Designing a minibinder against a Pseudonocardiaceae glutaredoxin

A cysteine in a surface loop, the first of a Cys-X-X-Cys motif, was the most distinctive residue of the site studied here. The target was a glutaredoxin from Pseudonocardiaceae, or possibly one domain of it, and the binder was a largely helical protein of 94 residues. None of the designs was made or assayed, so every structure and binding effect below is a computed prediction.

Target sequence: MTRPSQGPARRIPVLRIYVAPGCAGCRAAVDLAAAVRRARPDQPVEVVDLGRDPGTTLPPGVVGTPAYRIGDEVVSLGNPEPAELLSRLDNACARDDDD

Starting binder: KIHYNNFEPLSKKHLIEQIKEMKKEGKSADEIIKVVLAQYLIREGFSGEEIKRISIKEILKSKKARRLVKLVEKLEKENSEKILEEIWDVLEEN

This is the structural model for those sequences.
Amino acid sequence: MTRPSQGPARRIPVLRIYVAPGCAGCRAAVDLAAAVRRARPDQPVEVVDLGRDPGTTLPPGVVGTPAYRIGDEVVSLGNPEPAELLSRLDNACARDDDD
Amino acid sequence: KIHYNNFEPLSKKHLIEQIKEMKKEGKSADEIIKVVLAQYLIREGFSGEEIKRISIKEILKSKKARRLVKLVEKLEKENSEKILEEIWDVLEEN
């Protein structure tokens, strides 16, 4: 059951996590994605596996793996601390609400 | 358990595709150079945080980095698969 959008949409930006086969830090990144889903059930999380989607065009800021984007912003190159990532996710939502 | 884990460079396929897409979008050689030099820095053991802060001037103290820049500038003049392969080969040199 979804409501219609109302005025300027207040949306939770998507967390995208870029991973690749053979990438040493990428298992931890997948685990972190799962942890975010558990801690923030309403947070859209997308794990982009470069090995499964070889035609993926990457933003220039995604220069290696693992990499983390919140909306259009690259917020981490490499695995961040989980608490820092959650704080950045909360701040992304709060910026929209404050205005 | 949380690790401050490795940041891995792009695969050959994704790097080449990213460079090709950037050229198609009309990105400057300087923008492409930054992507290629990031691949070099990752291989040198720089963290993602260090890569965001380091200046081009500092990177270009390296002869290997200067070779990579020359190849990207050459690629801008010539749309050549051979140059893309050479960029990869230089990145993989010990």

At the start, the binder's N-terminal loop lay along target C23 and V63 to P66, helix 1 faced the target loop from L50 to P60, and helix 2 met target V63. In each round, a script introduced mutations into the best binder so far, called the reference, and the variant was compared with it.

Round 1. Q18F/I32L was predicted to diminish binding sharply. In helix 1, binder Q18 had rested against target L58 and hydrogen-bonded to the backbone of P59, a bond that phenylalanine cannot make. Binder I32, in helix 2, had no stable contact with the target. The variant could not be placed reliably, so the loss of the polar anchor was only a plausible explanation. The starting design remained the reference.

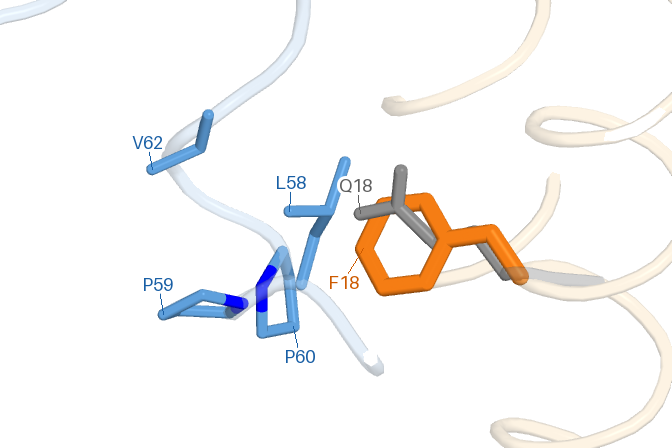
Q18F near target L58, P59, P60 and V62, with the variant laid onto the earlier design's position; in the close-ups, the old side chain is gray, the new one orange and the target's residues blue. Here and below, any dashes link polar atoms that lie close in one sampled model; the text follows the consensus of the predictions, so the two can differ.

Round 2. With F7Y/Q18M/G48M, computed binding went down steeply. Binder F7 had lain against target V63 to P66, L77 and G78, where tyrosine would have to accommodate an extra hydroxyl. Methionine removed the amide of Q18 and added bulk at G48, which had only grazed target L77 from helix 3. No dependable complex emerged to separate these effects, and all three were dropped.

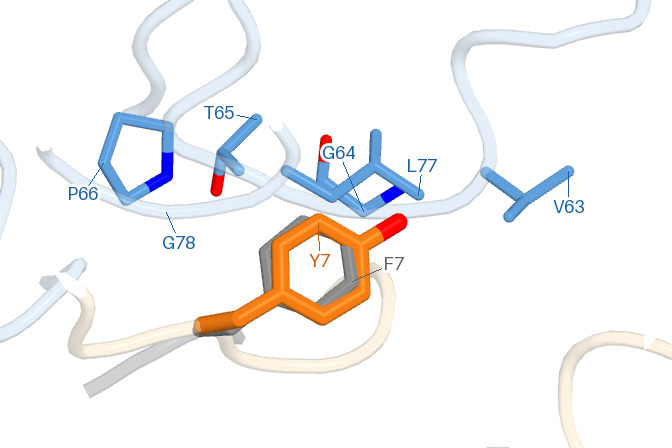
F7Y beside target V63 to P66, L77 and G78.

Round 3. Q39N/E76V came out ahead in the prediction and became the reference. The shorter N39, in helix 2, gave up the hydrogen bond from Q39 to the backbone of target V63, while position 76, in helix 5, stayed clear of the target. The gains appeared elsewhere: binder Q18 bonded to the backbone of target V62, binder V35 met target P60, and binder I42 met target V63. Helix 2 may have settled closer, although neither mutation could be credited alone.

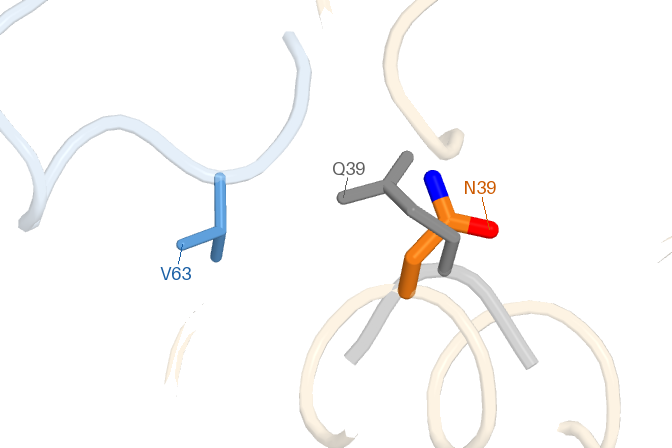
Q39N next to target V63.

Round 4. K13S/E21K/A38E was predicted to be severely damaging, and the reference stood. In helix 1, K13 had brushed target P54 and E21 had lain against target T57; in helix 2, A38 had touched target V63. Replacing that alanine with glutamate would press a larger, charged group against a hydrophobic side chain. This was a reasonable suspect, but the charge reversal at 21 could also have mattered, and the model offered no trustworthy arrangement to inspect.

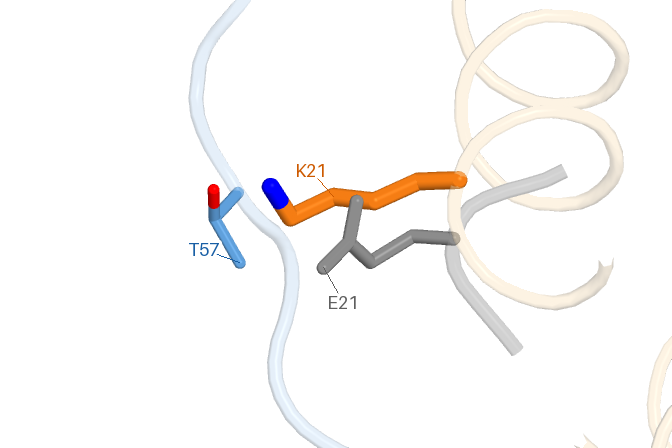
E21K beside target T57.

Round 5. E8D/V35M fell far behind in the prediction and was discarded. Binder E8 had touched target C23, bonded to the backbone of A24 and paired its own backbone with that of T65. Aspartate holds its charge closer to the main chain, which might disturb that pairing, and methionine might crowd target P60 where binder V35 had fitted. The variant's placement was too uncertain to test either idea.

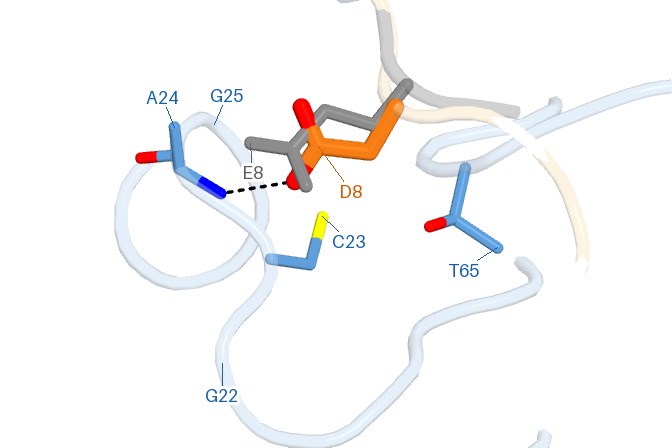
E8D with target G22 to G25 and T65.

Round 6. Computed binding dropped heavily for E8Q/P9I/K13R, which was also set aside. Glutamine kept the length of E8 without its charge. Binder P9 had only skimmed target V63 and G64, but proline restricts the backbone and may have shaped the loop next to the pairing with target T65. Arginine enlarged K13 at its slight contact with target P54. With no credible binding mode, the cause stayed unresolved.

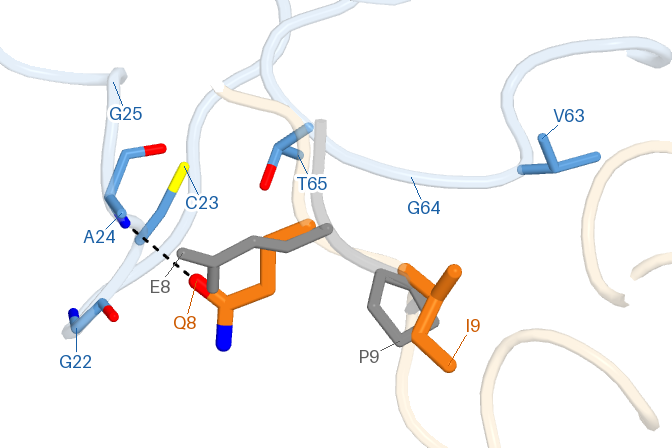
E8Q and P9I near target G22 to G25 and V63 to T65.

Round 7. I2V/F7Y was predicted to weaken binding greatly, leaving the reference unchanged. Binder I2 had made no lasting contact, whereas F7 had spread across target V63 to P66, L77 and G78. As in round 2, a variant carrying Y7 had no well-defined position on the target. The repetition suggested that the hydroxyl fitted poorly there, although tyrosine was never tried alone.

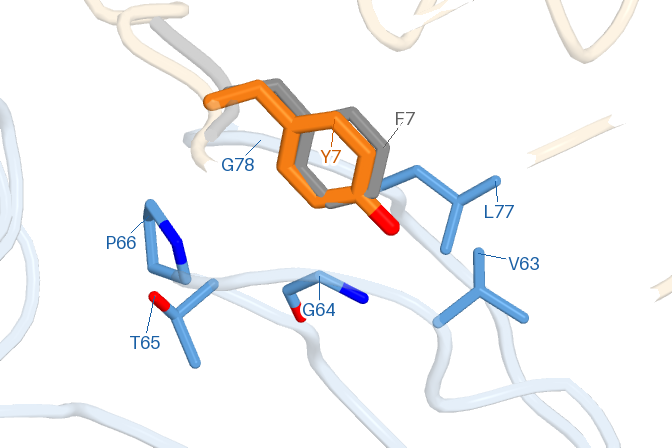
F7Y against target V63 to P66, L77 and G78.

Round 8. For L10I/I42E, the prediction was a large loss of binding, and neither mutation was kept. Binder L10 had nestled against target L58, V63 and G64, and binder I42 had also covered V63. Isoleucine branches nearer the backbone than leucine, while glutamate is costly to bury against a valine. Either could have spoiled this hydrophobic cluster, but the complex was not modelled with any certainty.

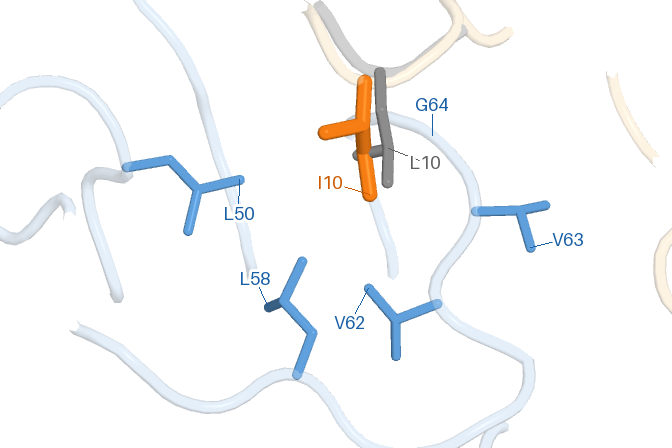
L10I among target L50, L58 and V62 to G64.

Round 9. N6L/F7P was predicted to boost binding and became the reference. Binder N6 had touched target G25, whereas L6 lay lightly against L77, G78 and N79. Binder P7 kept the contacts of F7 with target L77 and G78 but relinquished V63 to P66, and binder V35 gained a contact with target V63. A smaller footprint at position 7 was thus compatible with a better prediction, perhaps because proline held the loop in a suitable shape. The leucine may also have contributed.

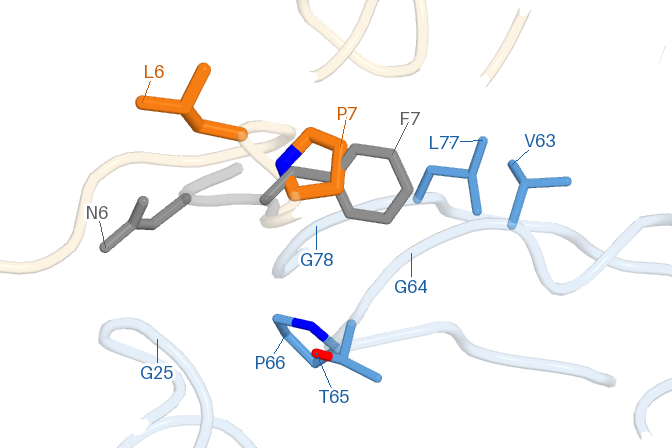
F7P and N6L with target G25, V63 to P66, L77 and G78.

Round 10. Y40F/I42V was predicted to be tolerated, with essentially no change in binding, so the reference was retained. Position 40, in helix 2, did not engage the target with either ring, and V42 still touched target V63. Binder P7 picked up target G64 as binder V35 lost target V63. A slightly smaller hydrophobic residue apparently sufficed at 42.

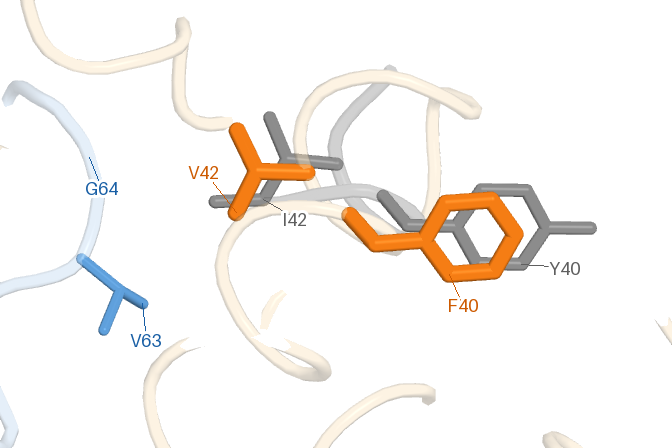
I42V and Y40F near target V63 and G64.

Round 11. Y4F/Q18R came out far behind in the prediction and was not adopted. Binder Y4 had lain along target N79 to P82, but F4, lacking the hydroxyl, made no consistent contact. Binder R18 kept the backbone bonds to target P59 and V62 and both bonded to and touched P60, while binder M22 and V35 lost their hold on that proline. The added hydrogen bonding evidently did not make up for the changes around it.

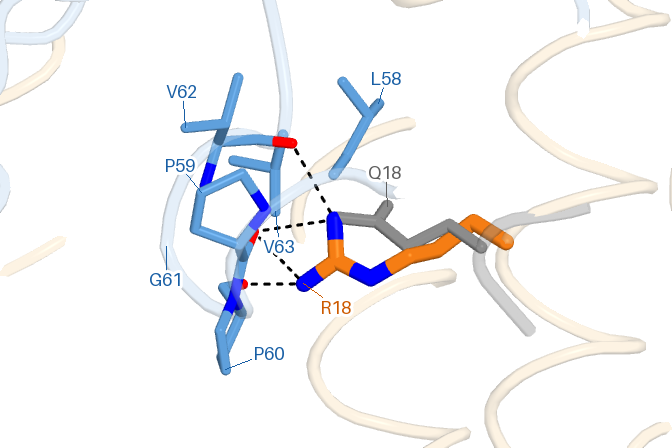
Q18R beside target L58 to V63.

Round 12. E8D/V35Y was predicted to be highly damaging and was rejected. Aspartate again shortened binder E8, which had touched target C23 and A24, and tyrosine put a large ring where binder V35 had fitted against target P60 and V63. No reliable complex was obtained. Because both substitutions of V35 came with E8D, crowding at 35 could not be distinguished from an effect of the aspartate.

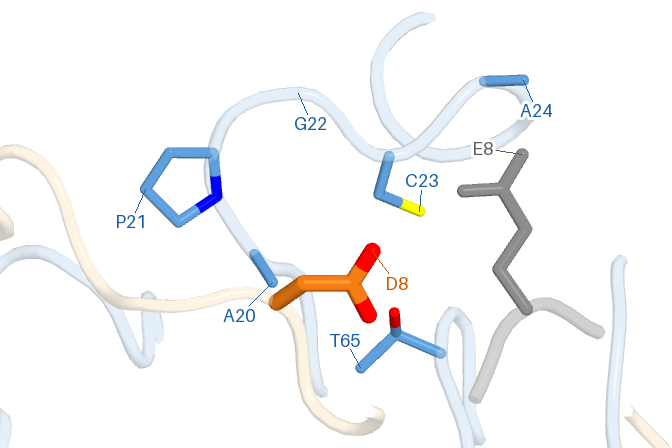
E8D near target A20 to A24 and T65, with the variant laid onto the earlier design's position.

Round 13. Computed binding went down markedly with L6I/Q18K/M22T, and the reference held. Binder I6 grazed the same target residues as L6. Binder K18 bonded to the backbone of target L58 and P59 and touched L58, but no longer reached V62. The shorter T22, in helix 1, lost target P60, and binder V35 lost both P60 and V63. As in round 11, a positive residue at 18 accompanied the loss of hydrophobic cover over target P60.

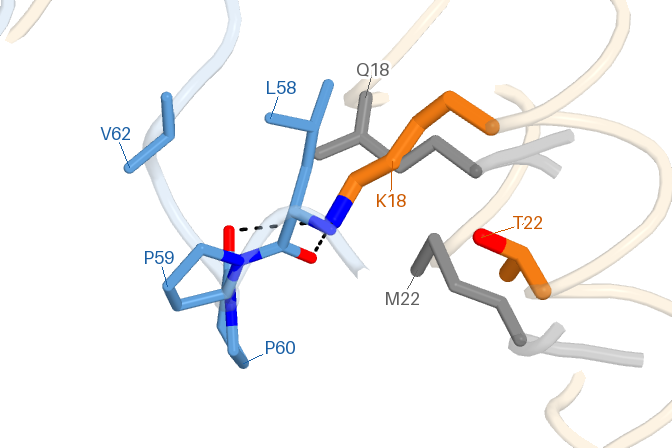
Q18K and M22T with target L58, P59, P60 and V62.

Round 14. I2N/E8A/I56Y was predicted to be advantageous, and all three mutations entered the reference. Neither position 2 nor position 56, in helix 4, engaged the target before or after. Binder A8 lost the contacts of E8 with target A24 but still touched C23 and paired with T65, a main-chain bond that needs no long side chain. Binder Y4 gained backbone pairing with target N79 and a hydrogen bond to the backbone of P80, and binder N5 bonded to the backbone of N79. The loop seemed better seated, though the mutation responsible was not isolated.

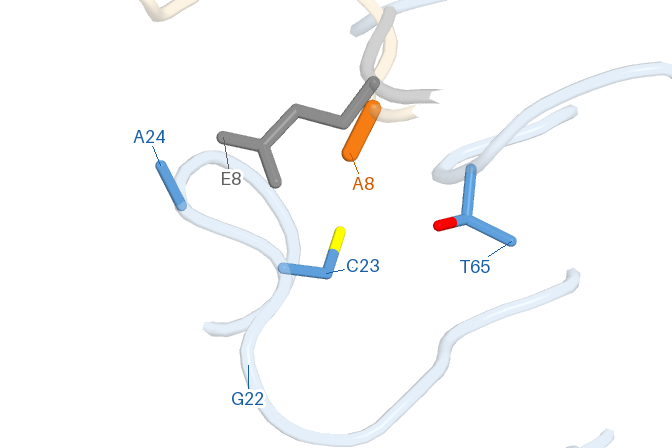
E8A beside target G22, C23, A24 and T65.

Round 15. N5R/L6H/H14Y was predicted to diminish binding and was not carried forward. Binder R5 formed a salt bridge with target E81 in place of the bond from N5 to the backbone of N79. Binder H6 kept only a faint contact with target G78. In helix 1, H14 had touched target L50 and P54 and bonded to the backbone of P54; Y14 instead touched L50 and L58 and bonded to the backbone of L50. An exposed salt bridge often contributes little, and this one may not have repaid what was lost.

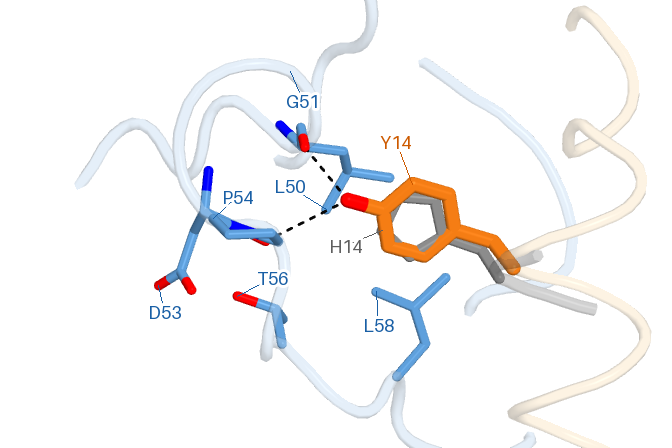
H14Y with target L50, G51, D53, P54, T56 and L58.

Round 16. A8I/L10Q trailed the reference by a wide margin in the prediction and was dropped. Isoleucine brought a branched side chain next to the binder's backbone pairing with target T65. Glutamine put a polar amide where binder L10 had covered target L58, V63 and G64. Both were chemically plausible liabilities, but the model found no convincing way to dock the variant.

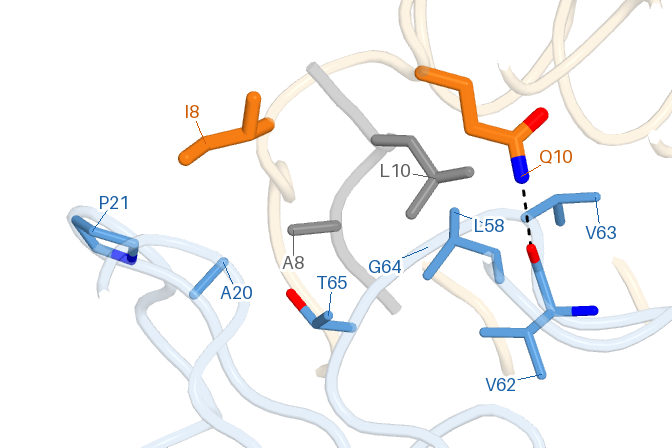
L10Q and A8I near target A20, P21, L58 and V62 to T65.

Round 17. H14F/N39Q left computed binding about level, and the reference stayed. Binder F14 lost the hydrogen bond to target P54 but lay against L50, P54, T56 and L58, so broader packing may have compensated. Binder Q39 restored the bond to the backbone of target V63. Taken with round 3, this suggested that the bond was dispensable.

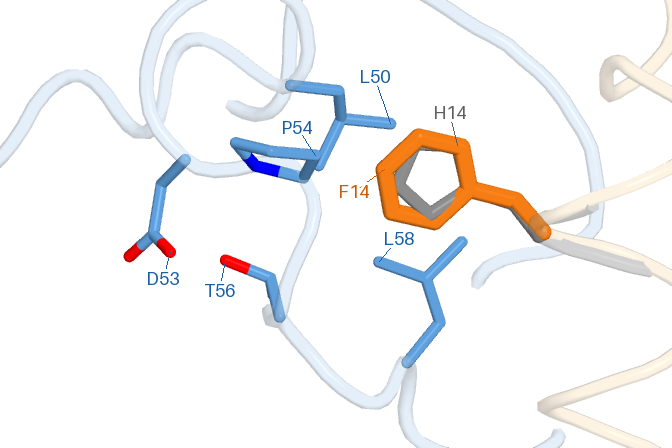
H14F with target L50, D53, P54, T56 and L58.

Round 18. H3K/P7F was predicted to reduce binding drastically and was not kept. The slight contact at binder position 3 shifted from target A24 to G25. Binder F7 regained target V63 to P66, and binder L6 met target A24, but binder Y4 lost its contact with target A28 and part of its hydrogen bonding to the N79–P80 segment. The large ring may have shifted the loop at the expense of Y4, although K3 could have shared the blame.

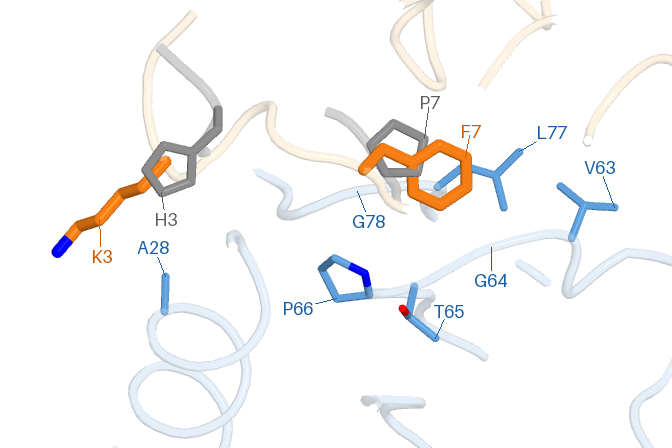
P7F and H3K near target A28, V63 to P66, L77 and G78.

Round 19. With P7Y/I42M, computed binding fell a long way, and the reference was unchanged. Tyrosine replaced the compact proline that had rested on target L77 and G78, and flexible methionine replaced the isoleucine on target V63. Like the earlier Y7 variants, this one could not be positioned with assurance. That pattern pointed to the tyrosine without clearing M42.

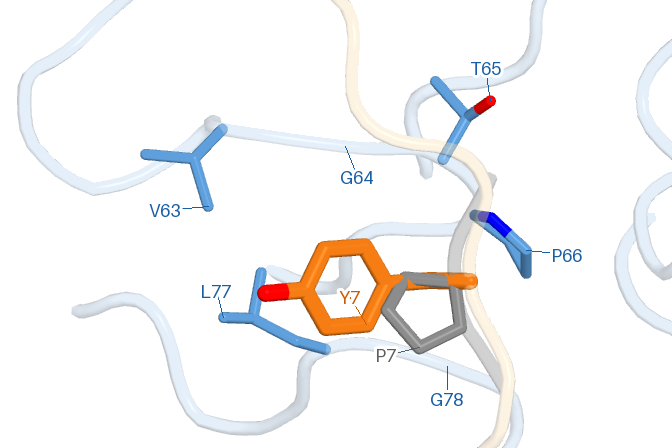
P7Y beside target V63 to P66, L77 and G78.

The best design overall came from round 14 and carried I2N/N6L/F7P/E8A/Q39N/I56Y/E76V. It came out far ahead of the start in the prediction, and its interface was modelled with confidence.

Final binder: KNHYNLPAPLSKKHLIEQIKEMKKEGKSADEIIKVVLANYLIREGFSGEEIKRISYKEILKSKKARRLVKLVEKLVKENSEKILEEIWDVLEEN

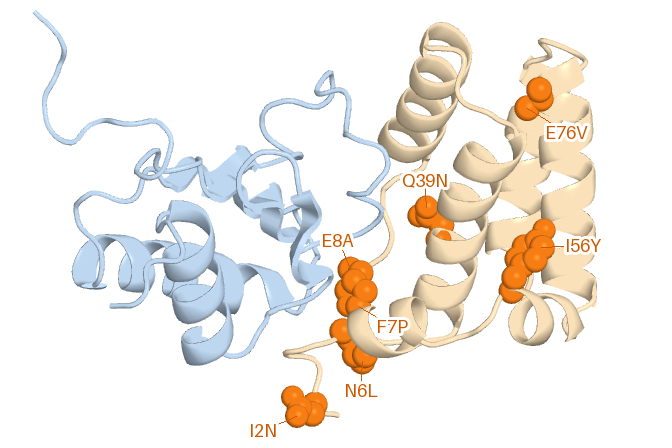
The whole final complex, with the target in pale blue, the binder in pale orange and the side chains that differ from the start as orange spheres.

The predictions favored a binder that followed the target's exposed backbone and covered the hydrophobic residues beside it. In the binder's N-terminal loop, this meant tyrosine at 4 against target A28, N79 and P80, asparagine at 5 bonding to target N79, proline at 7 on target L77 and G78, and alanine at 8 touching target C23 and pairing with T65. Leucine at 10 covered target L58, V63 and G64.

In the binder's helices, the predictions favored a neutral amide at 18 for the backbone of target P59 and V62, and accepted histidine or phenylalanine at 14 against target L50 and P54. Binder K13 and E21 lay at the edge, on target P54 and T57. Target P60 and V63 were best served by modest nonpolar side chains: M22, V35, A38, and isoleucine or valine at 42. Binder K52 ended near the like charge of target R88, a possible repulsion that no round examined.

The predictions argued against tyrosine at 7 or a return to phenylalanine there, aspartate, glutamine or isoleucine at 8, replacement of Y4, L10 or Q18, extra bulk at 35, and glutamate facing target V63. Because every mutation was tried in combination, these preferences remained inferences from the pattern across rounds.